# Reading a minibinder interface on a clam universal stress protein

The target is an Sll1388-like universal stress protein, or possibly one domain of it, from the clam family Veneridae. The site combines a strand near its C-terminus with neighbouring helices and loops, and our binder is a 66-residue minibinder. All structures and outcomes here are computed, not measured.

Target sequence: MAEGNAQRKVLIAMDGSKHATGAFEWFVKNMYKDSDTVIMVYCAESGDNLIQFSQLENPSVIPTMIAEHDKEVQKVLQTIDDIAKKHKVEHTVERLHQPAGESIVKAARDHKADIIVCGTRGLGVIRRTIMGSVSDYIVHHSHVPVLVCKLEDVTSE

Starting binder: SEKKVLVIFQLTDKDGKTLEKEYESDQDQKDAVQEALARYRRIKKSLKENGLEDIKLKLVMIVDLN

Co-folded model of the target and the binder:
């Protein structure tokens, strides 16, 4: 279609997991076009679930905890960037803040994305897929098409 | 463990009433996704052309990667 489809905007939710990477790779293999703008988003954990208030009352540890969390986030962002570069995909990488589902849907709206791609760990048949809370939120609240890529863990021995 | 694609279209009016069409496609996964997206665009265009922009159109596609 020639009408306004010279550039499609695809938002891909990346959480650093194998199922998110699998979703990206499926998209690249099956749907990606050189005219696409790919926006890869990562919603970092806030770190507050790993922090006890007793640690925050010791001023000497606060700068170290902040720096370690930031280092983890930067490592994930670099990994996402490296994955896209390896596949020669034109892209941007954007860090988002919790809550993840809301932030991803908002990012899709703000960027005027045409589709959201996300991965999920699922059990069972495709009609009764159990999705994670983030994927479930996106499915229910997205204003654009959602492609969910289901990847089961292979470790059930 | 068939590699099917589940496609769900949902129409919601301004009052929250919904109509849902759901199907599984046996096509190659990329063809099924591309067809669903093309259908989404056609329905959205039809809604606009008929003054039914109050109706929200939702599309969810689930592919199995295993």
């Amino acid at each position: 279609m020639a009408e306004g489809n010279a550039q499609r905007k695809v938002l891909i939710a990346m959480d650093g997991s194998k199922h998110a990477t699998g979703a990206f790779e499926w998209f690249v293999k099956n749907m990606y076009k050189d005219s696409d703008t790919v926006i890869m988003v990562y919603c970092a954990e806030s770190g507050d679930n790993l922090i006890q208030f007793s640690q925050l009352e010791n001023p000497s540890v606060i700068p170290t905890m902040i720096a370690e969390h930031d280092k983890e986030v930067q490592k994930v962002l670099q990994t996402i960037d490296d994955i896209a570069k390896k596949h020669k995909v034109e892209h941007t990488v954007e860090r988002l803040h919790q809550p993840a589902g809301e932030s991803i849907v908002k990012a899709a709206r703000d960027h005027k994305a045409d589709i959201i791609v996300c991965g999920t760990r699922g059990l069972g048949v495709i009609r009764r897929t159990i999705m994670g809370s983030v994927s479930d939120y996106i499915v229910h609240h997205s204003h654009v098409p959602v492609l969910v890529c289901k990847l089961e863990d292979v470790t059930s021995e | 463990s068939e590699k099917k694609v589940l496609v769900i279209f949902q129409l919601t009016d301004k009052d929250g009433k919904t109509l849902e069409k759901e199907y599984e496609s046996d096509q190659d996964q990329k063809d099924a996704v591309q067809e669903a997206l093309a259908r989404y665009r056609r329905i959205k265009k039809s809604l606009k052309e008929n003054g039914l922009e109050d109706i929200k159109l939702k599309l969810v596609m689930i592919v199995d990667l295993n």

The binder's third strand pairs with target residues V146 to K150, its helix lies against target W26, N30 and M31, and its first two strands reach the target's I126 and R127. Each variant is compared with the reference, the best design so far. Mutated residues always belong to the binder.

## 1. K4->P

Binder K4, in the N-terminal loop, only grazes target I126. Is K4->P predicted to improve on the reference?

Yes, it is an improvement, and it becomes the reference. Proline also just grazes I126, and binder I62 loses contact with that residue. The contacts don't explain the gain, though proline may stiffen the loop.

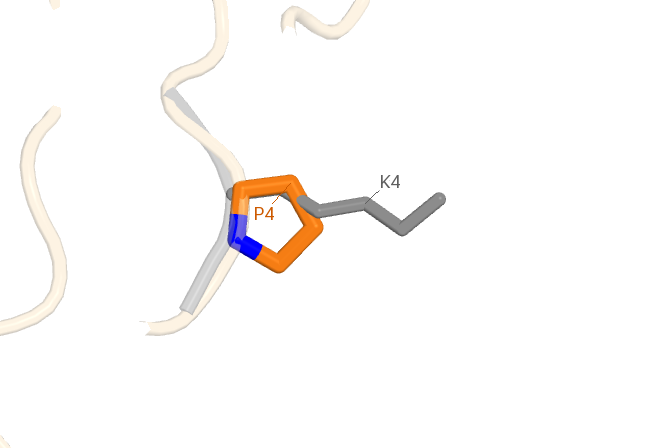
K4->P, with the old side chain gray and the new one orange; target residues, blue in these close-ups, are too distant to appear here. These views use one predicted model apiece and draw its polar contacts as dashes; a bond that most other predictions lack is treated as absent in the text.

## 2. Q29->V

In the binder's helix, Q29 rests against target W26 and hydrogen-bonds to it. Does Q29->V compromise predicted binding?

Yes, severely. Valine still touches W26, but its side chain cannot hydrogen-bond, which probably accounts for the loss. Binder L65 also leaves target L151, while binder I62 regains I126.

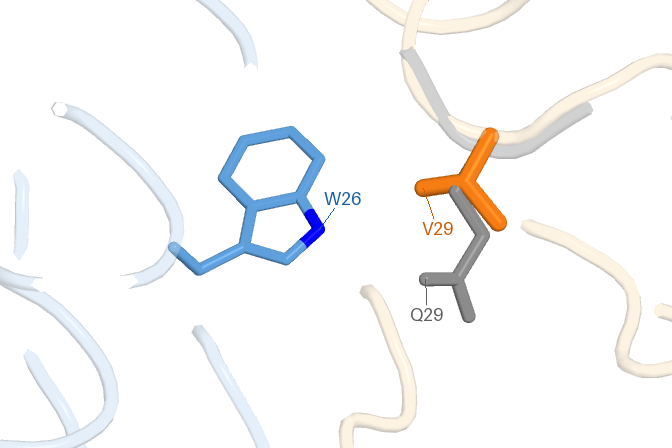
Q29->V beside target W26.

## 3. M61->Y

M61, in the binder's third strand, pairs its backbone with target V146 and V148 and lays its side chain on L147. Is M61->Y a predicted upgrade or downgrade?

A large downgrade. The binder can no longer be placed on the target with confidence. A rigid aromatic ring may not fit where flexible methionine does.

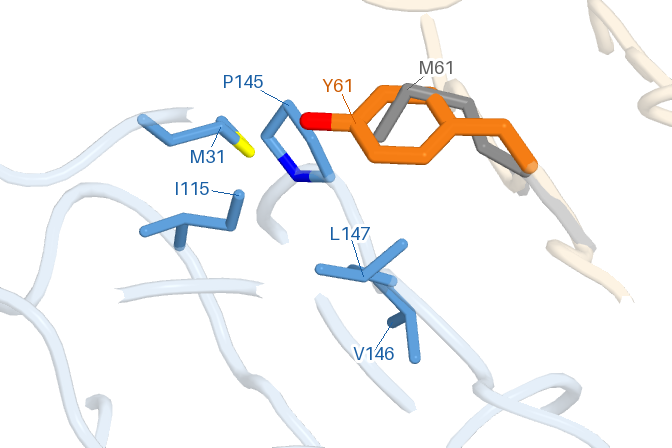
M61->Y with target M31, I115, P145, V146 and L147.

## 4. V5->L

V5, in the binder's first strand, lightly brushes target I126. How does V5->L alter the modelled interaction?

It diminishes it. Leucine makes no lasting target contact, binder E24 loses its salt bridge to target R127, and binder Q29 no longer lies snugly on W26. Valine may simply support this strand better.

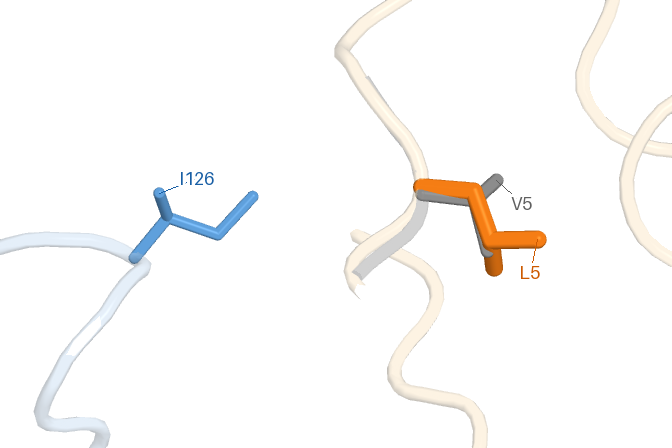
V5->L near target I126.

## 5. M61->R

Back to binder M61, which covers target L147 within the strand pairing. Would you expect M61->R to beat the reference?

It is predicted to be a step backward. The binder adopts a different pose, in which arginine forms a salt bridge with target E102. The hydrophobic surface around L147 probably accommodates a charge poorly, and a salt bridge elsewhere does not make up for it.

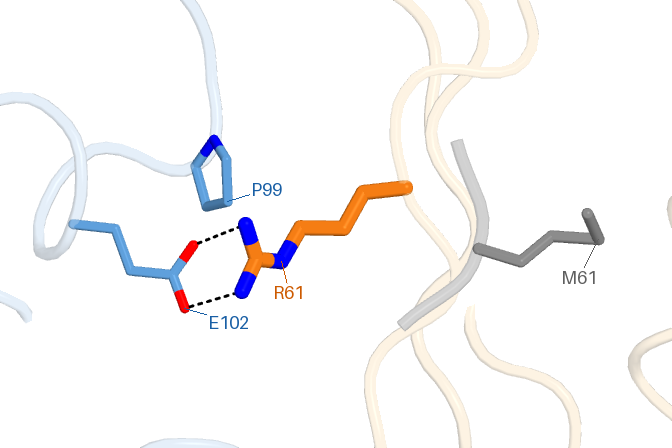
M61->R with target P99 and E102, the old binder laid onto the new pose.

## 6. E24->K

E24, in the binder's second strand, lies against target R127 and forms a salt bridge with it. Does reversing the charge with E24->K hurt predicted binding?

No, it stays about level, and the reference stands. Lysine has no persistent target contact, so the salt bridge appears dispensable. Exposed charge pairs often contribute little because water competes for both partners.

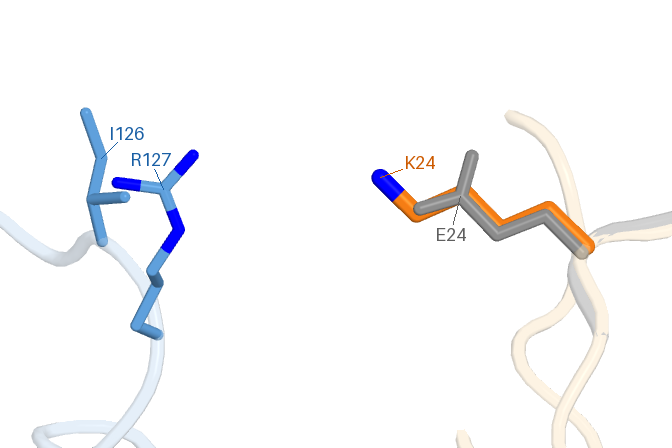
E24->K with target I126 and R127.

## 7. K30->R

K30, in the binder's helix, leans on target N30. For predicted binding, is K30->R an upgrade or a downgrade?

Neither; it is a sideways move, and the reference keeps lysine. Arginine holds the contact and adds a hydrogen bond to the backbone of N30. The two long, positive side chains seem to do much the same job.

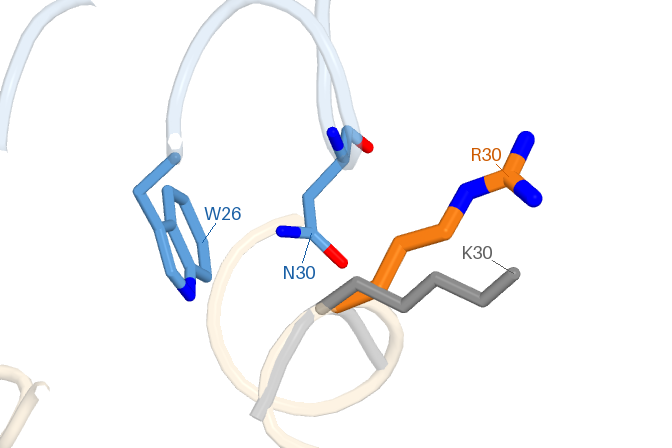
K30->R with target W26 and N30.

## 8. V60->A

V60, in the binder's third strand, touches target V139. What does V60->A do to the modelled interaction?

It leaves it essentially unaltered, so the reference stands. Alanine still reaches V139, which suggests that a small side chain suffices. Binder E24's salt bridge to target R127 disappears, again at no evident cost.

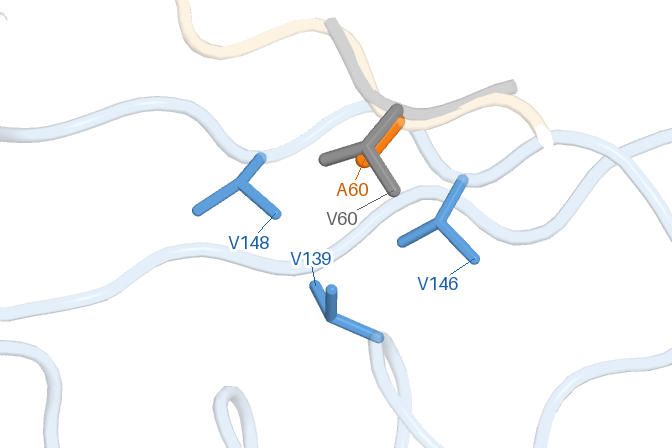
V60->A with target V139, V146 and V148.

## 9. K3->L

K3, in the binder's N-terminal loop, has no regular contact with the target. Is K3->L predicted to be an improvement?

Yes, a large one, and this variant is the new reference. Leucine has no regular target contact either. Binder V63 gains contact with target C149, while binder E24 loses its bridge to R127 and binder Q29 keeps only its hydrogen bond to W26. These shifts hardly explain so large a gain; the effect may work through the binder's own fold.

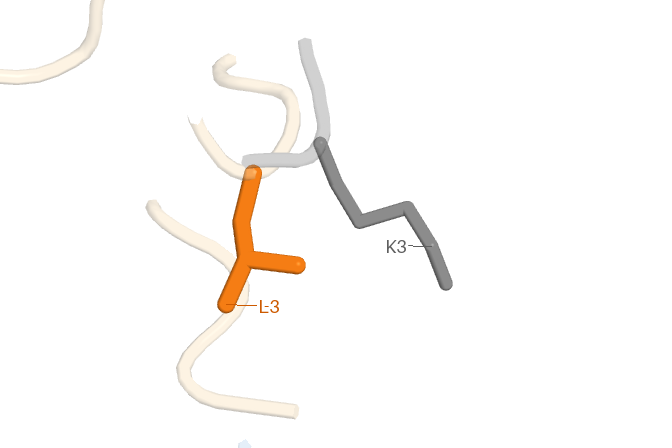
K3->L, with no target residue near enough to draw.

## 10. D64->E

D64, at the end of the binder's third strand, forms a salt bridge with target K150. Does D64->E compromise predicted binding?

Yes, badly. Glutamate touches K150 without bridging to it and sits near the like charge of target E152. Binder N66 loses its hold on L151 and E152, although binder E22 gains a bridge to R127. The extra methylene probably carries the charge into a repulsive spot.

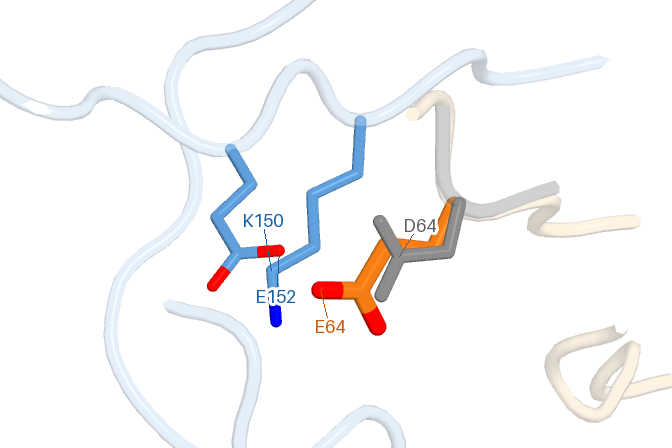
D64->E with target K150 and E152.

## 11. K30->E

Binder K30 still rests on target N30. Which way does K30->E move predicted binding?

It is a steep downgrade. Glutamate still touches N30 and binder Q29 settles against W26, but binder V63, D64 and N66 lose their respective contacts with target C149, K150 and L151. Since arginine is tolerated, positive charge may matter here, though no salt bridge shows why.

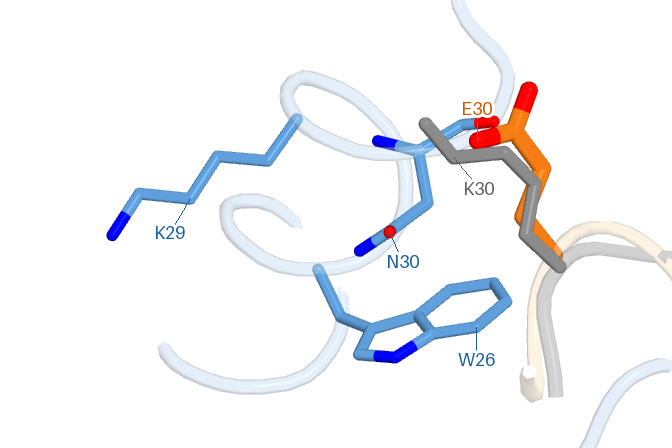
K30->E with target W26, K29 and N30.

## 12. Q29->M

Binder Q29 hydrogen-bonds to target W26. How does Q29->M, similar in size but nonpolar, change the modelled interaction?

It greatly weakens it. Methionine only skims W26. Binder V33 and V63 lose that tryptophan too, and binder L65 leaves G22, although binder Q34 gains target M31. The hydrogen bond may hold the surrounding contacts in register.

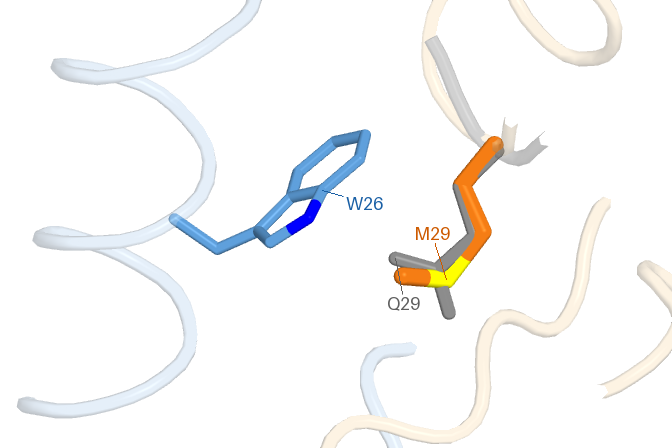
Q29->M beside target W26.

## 13. L59->P

L59, in the binder's third strand, sits on target P145 and makes a backbone hydrogen bond with V146. Does L59->P come out ahead in the prediction?

No, it is a long step backward. Proline keeps both contacts, and binder Q29 and K58 gain contact with W26 and S142. Farther along, however, binder V63 loses C149 and binder N66 loses L151. Proline suits strands poorly and may distort this one.

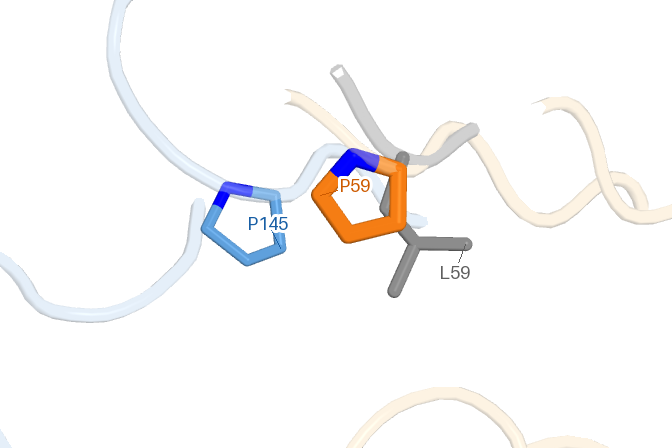
L59->P beside target P145.

## 14. K30->Y

Consider again binder K30, lying against target N30. Does K30->Y undermine predicted binding?

Yes, heavily. Tyrosine touches both N30 and M31, while binder K58 loses a hydrogen bond to the backbone of target V139. Like glutamate, tyrosine removes the positive charge, which may count for more than the added contact.

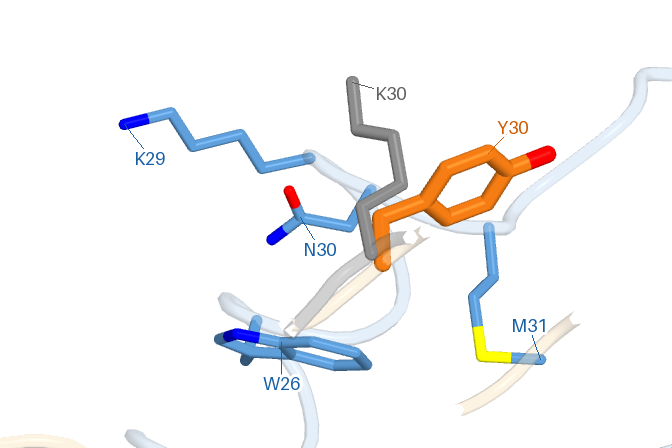
K30->Y with target W26, K29, N30 and M31.

## 15. V33->M

V33, in the binder's helix, nestles against target W26 and M31. Is V33->M an upgrade or a downgrade in the model?

A major downgrade. Methionine keeps both neighbours, but binder Q29 loses its hydrogen bond to W26 and binder L37 leaves I115. New contacts from binder Y40 to H143 and binder I62 to V148 do not compensate. The longer side chain probably nudges the helix out of place.

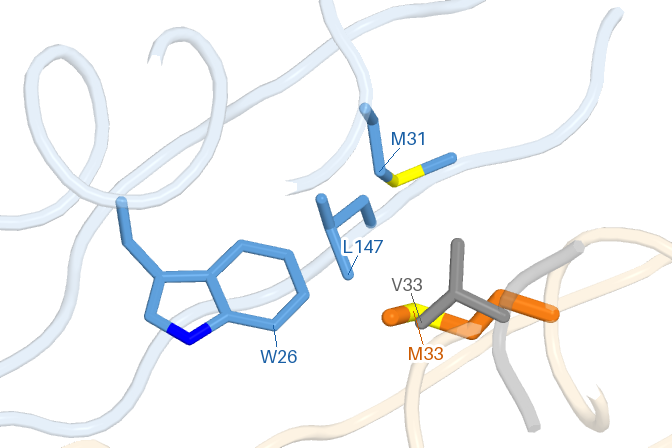
V33->M with target W26, M31 and L147.

## 16. Y40->R

Y40, farther along the binder's helix, lies against target P145. How does Y40->R affect the predicted interaction?

It sharply diminishes it. Arginine still touches P145 and binder Q29 closes on W26, but binder L37 loses I115 and binder V63 loses C149. Aromatic rings stack well on proline, and a flexible, charged side chain is probably a poor substitute.

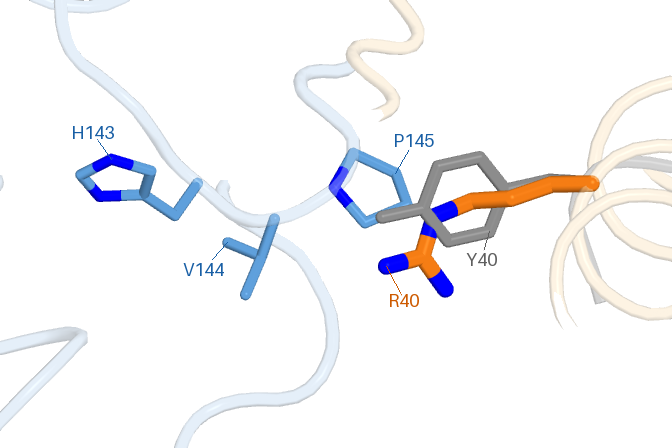
Y40->R with target H143, V144 and P145.

## 17. V63->I

V63, in the binder's third strand, touches target W26, L147 and C149 and pairs its backbone with V148 and K150. Is V63->I predicted to improve on the reference?

Yes, and it takes over as the reference. Isoleucine keeps all these contacts, and its extra carbon probably fills the hydrophobic space better while preserving a strand-friendly branched shape. Binder P4 gains a backbone hydrogen bond to target R127, and binder L6 and I8 meet R128. Binder D64 gives up its bridge to K150, so that bridge appears not to be essential.

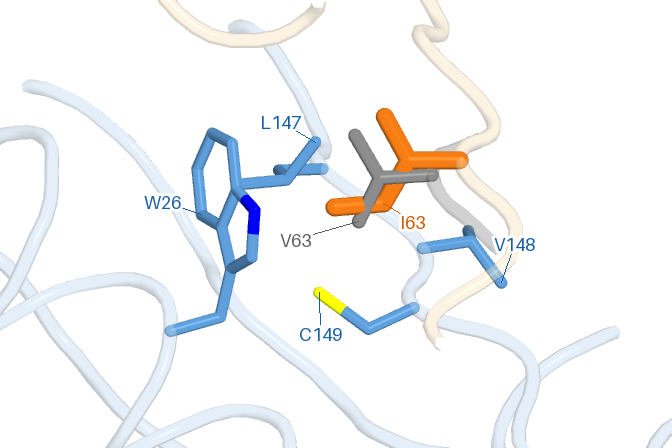
V63->I with target W26, L147, V148 and C149.

## 18. Q29->H

Binder Q29 retains its hydrogen bond to target W26. Does Q29->H, another polar choice, compromise predicted binding?

Yes, substantially. Histidine lies against W26 without hydrogen-bonding to it. Binder P4, L6 and I8 lose their new contacts, while binder L6 and I62 pick up target I126 and binder E22 bridges to R127. Polarity alone seems insufficient without glutamine's reach and geometry.

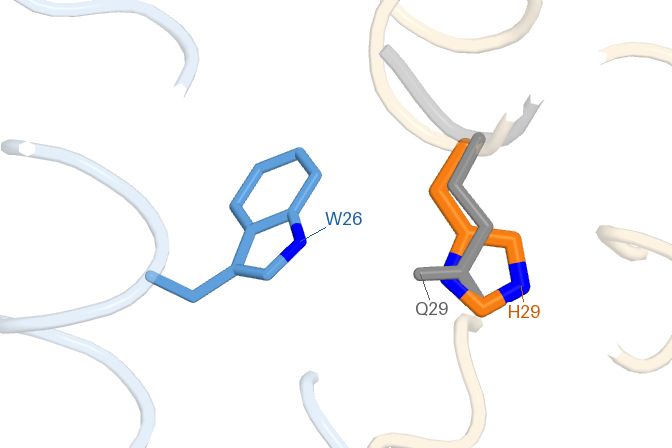
Q29->H beside target W26.

## 19. M61->I

Binder M61 lies on target L147, its backbone paired with V146 and V148. Is M61->I a predicted upgrade or downgrade?

A large downgrade. Isoleucine preserves those contacts, but binder I62 loses target I130 and binder N66 loses L151. Taken with tyrosine and arginine, this suggests that the position needs a side chain that is nonpolar, slender and flexible.

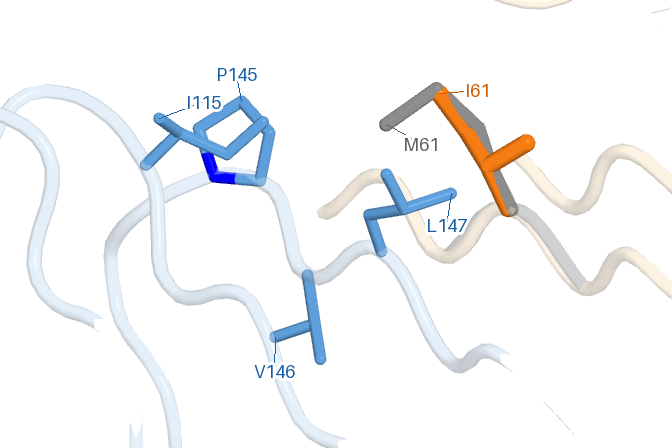
M61->I with target I115, P145, V146 and L147.

## What this target wants from a binder

The best design carries K3->L, K4->P and V63->I. It is predicted to bind far better than the starting design, with a confidently modelled interface.

Final binder: SELPVLVIFQLTDKDGKTLEKEYESDQDQKDAVQEALARYRRIKKSLKENGLEDIKLKLVMIIDLN

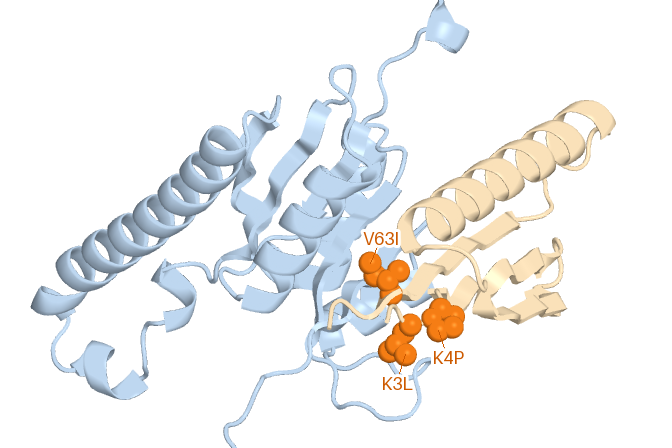
The final complex, with the target pale blue, the binder pale orange and the side chains that differ from the start as orange spheres.

The predictions favor a binder strand, residues 59 to 63, that pairs with target V146 to K150. Along it they favor leucine at 59, methionine at 61 and isoleucine at 63, covering target P145, L147, C149 and W26. Binder L65 and N66 extend the contact to L151 and E152, and aspartate is preferred to glutamate at 64.

On the binder's helix, they favor glutamine at 29 to hydrogen-bond with target W26, lysine or arginine at 30, compact valine at 33 and tyrosine at 40 against P145, with L37 resting on target I115. Near the N-terminus, leucine at 3, proline at 4 and valine at 5 are preferred, probably for indirect reasons. Binder positions 24 and 60 are more forgiving.

The changes to avoid, by these predictions, are losing the hydrogen bond at 29 or the positive charge at 30, lengthening 33 or 64, putting proline at 59 or arginine at 40, and placing an aromatic, charged or branched side chain at 61.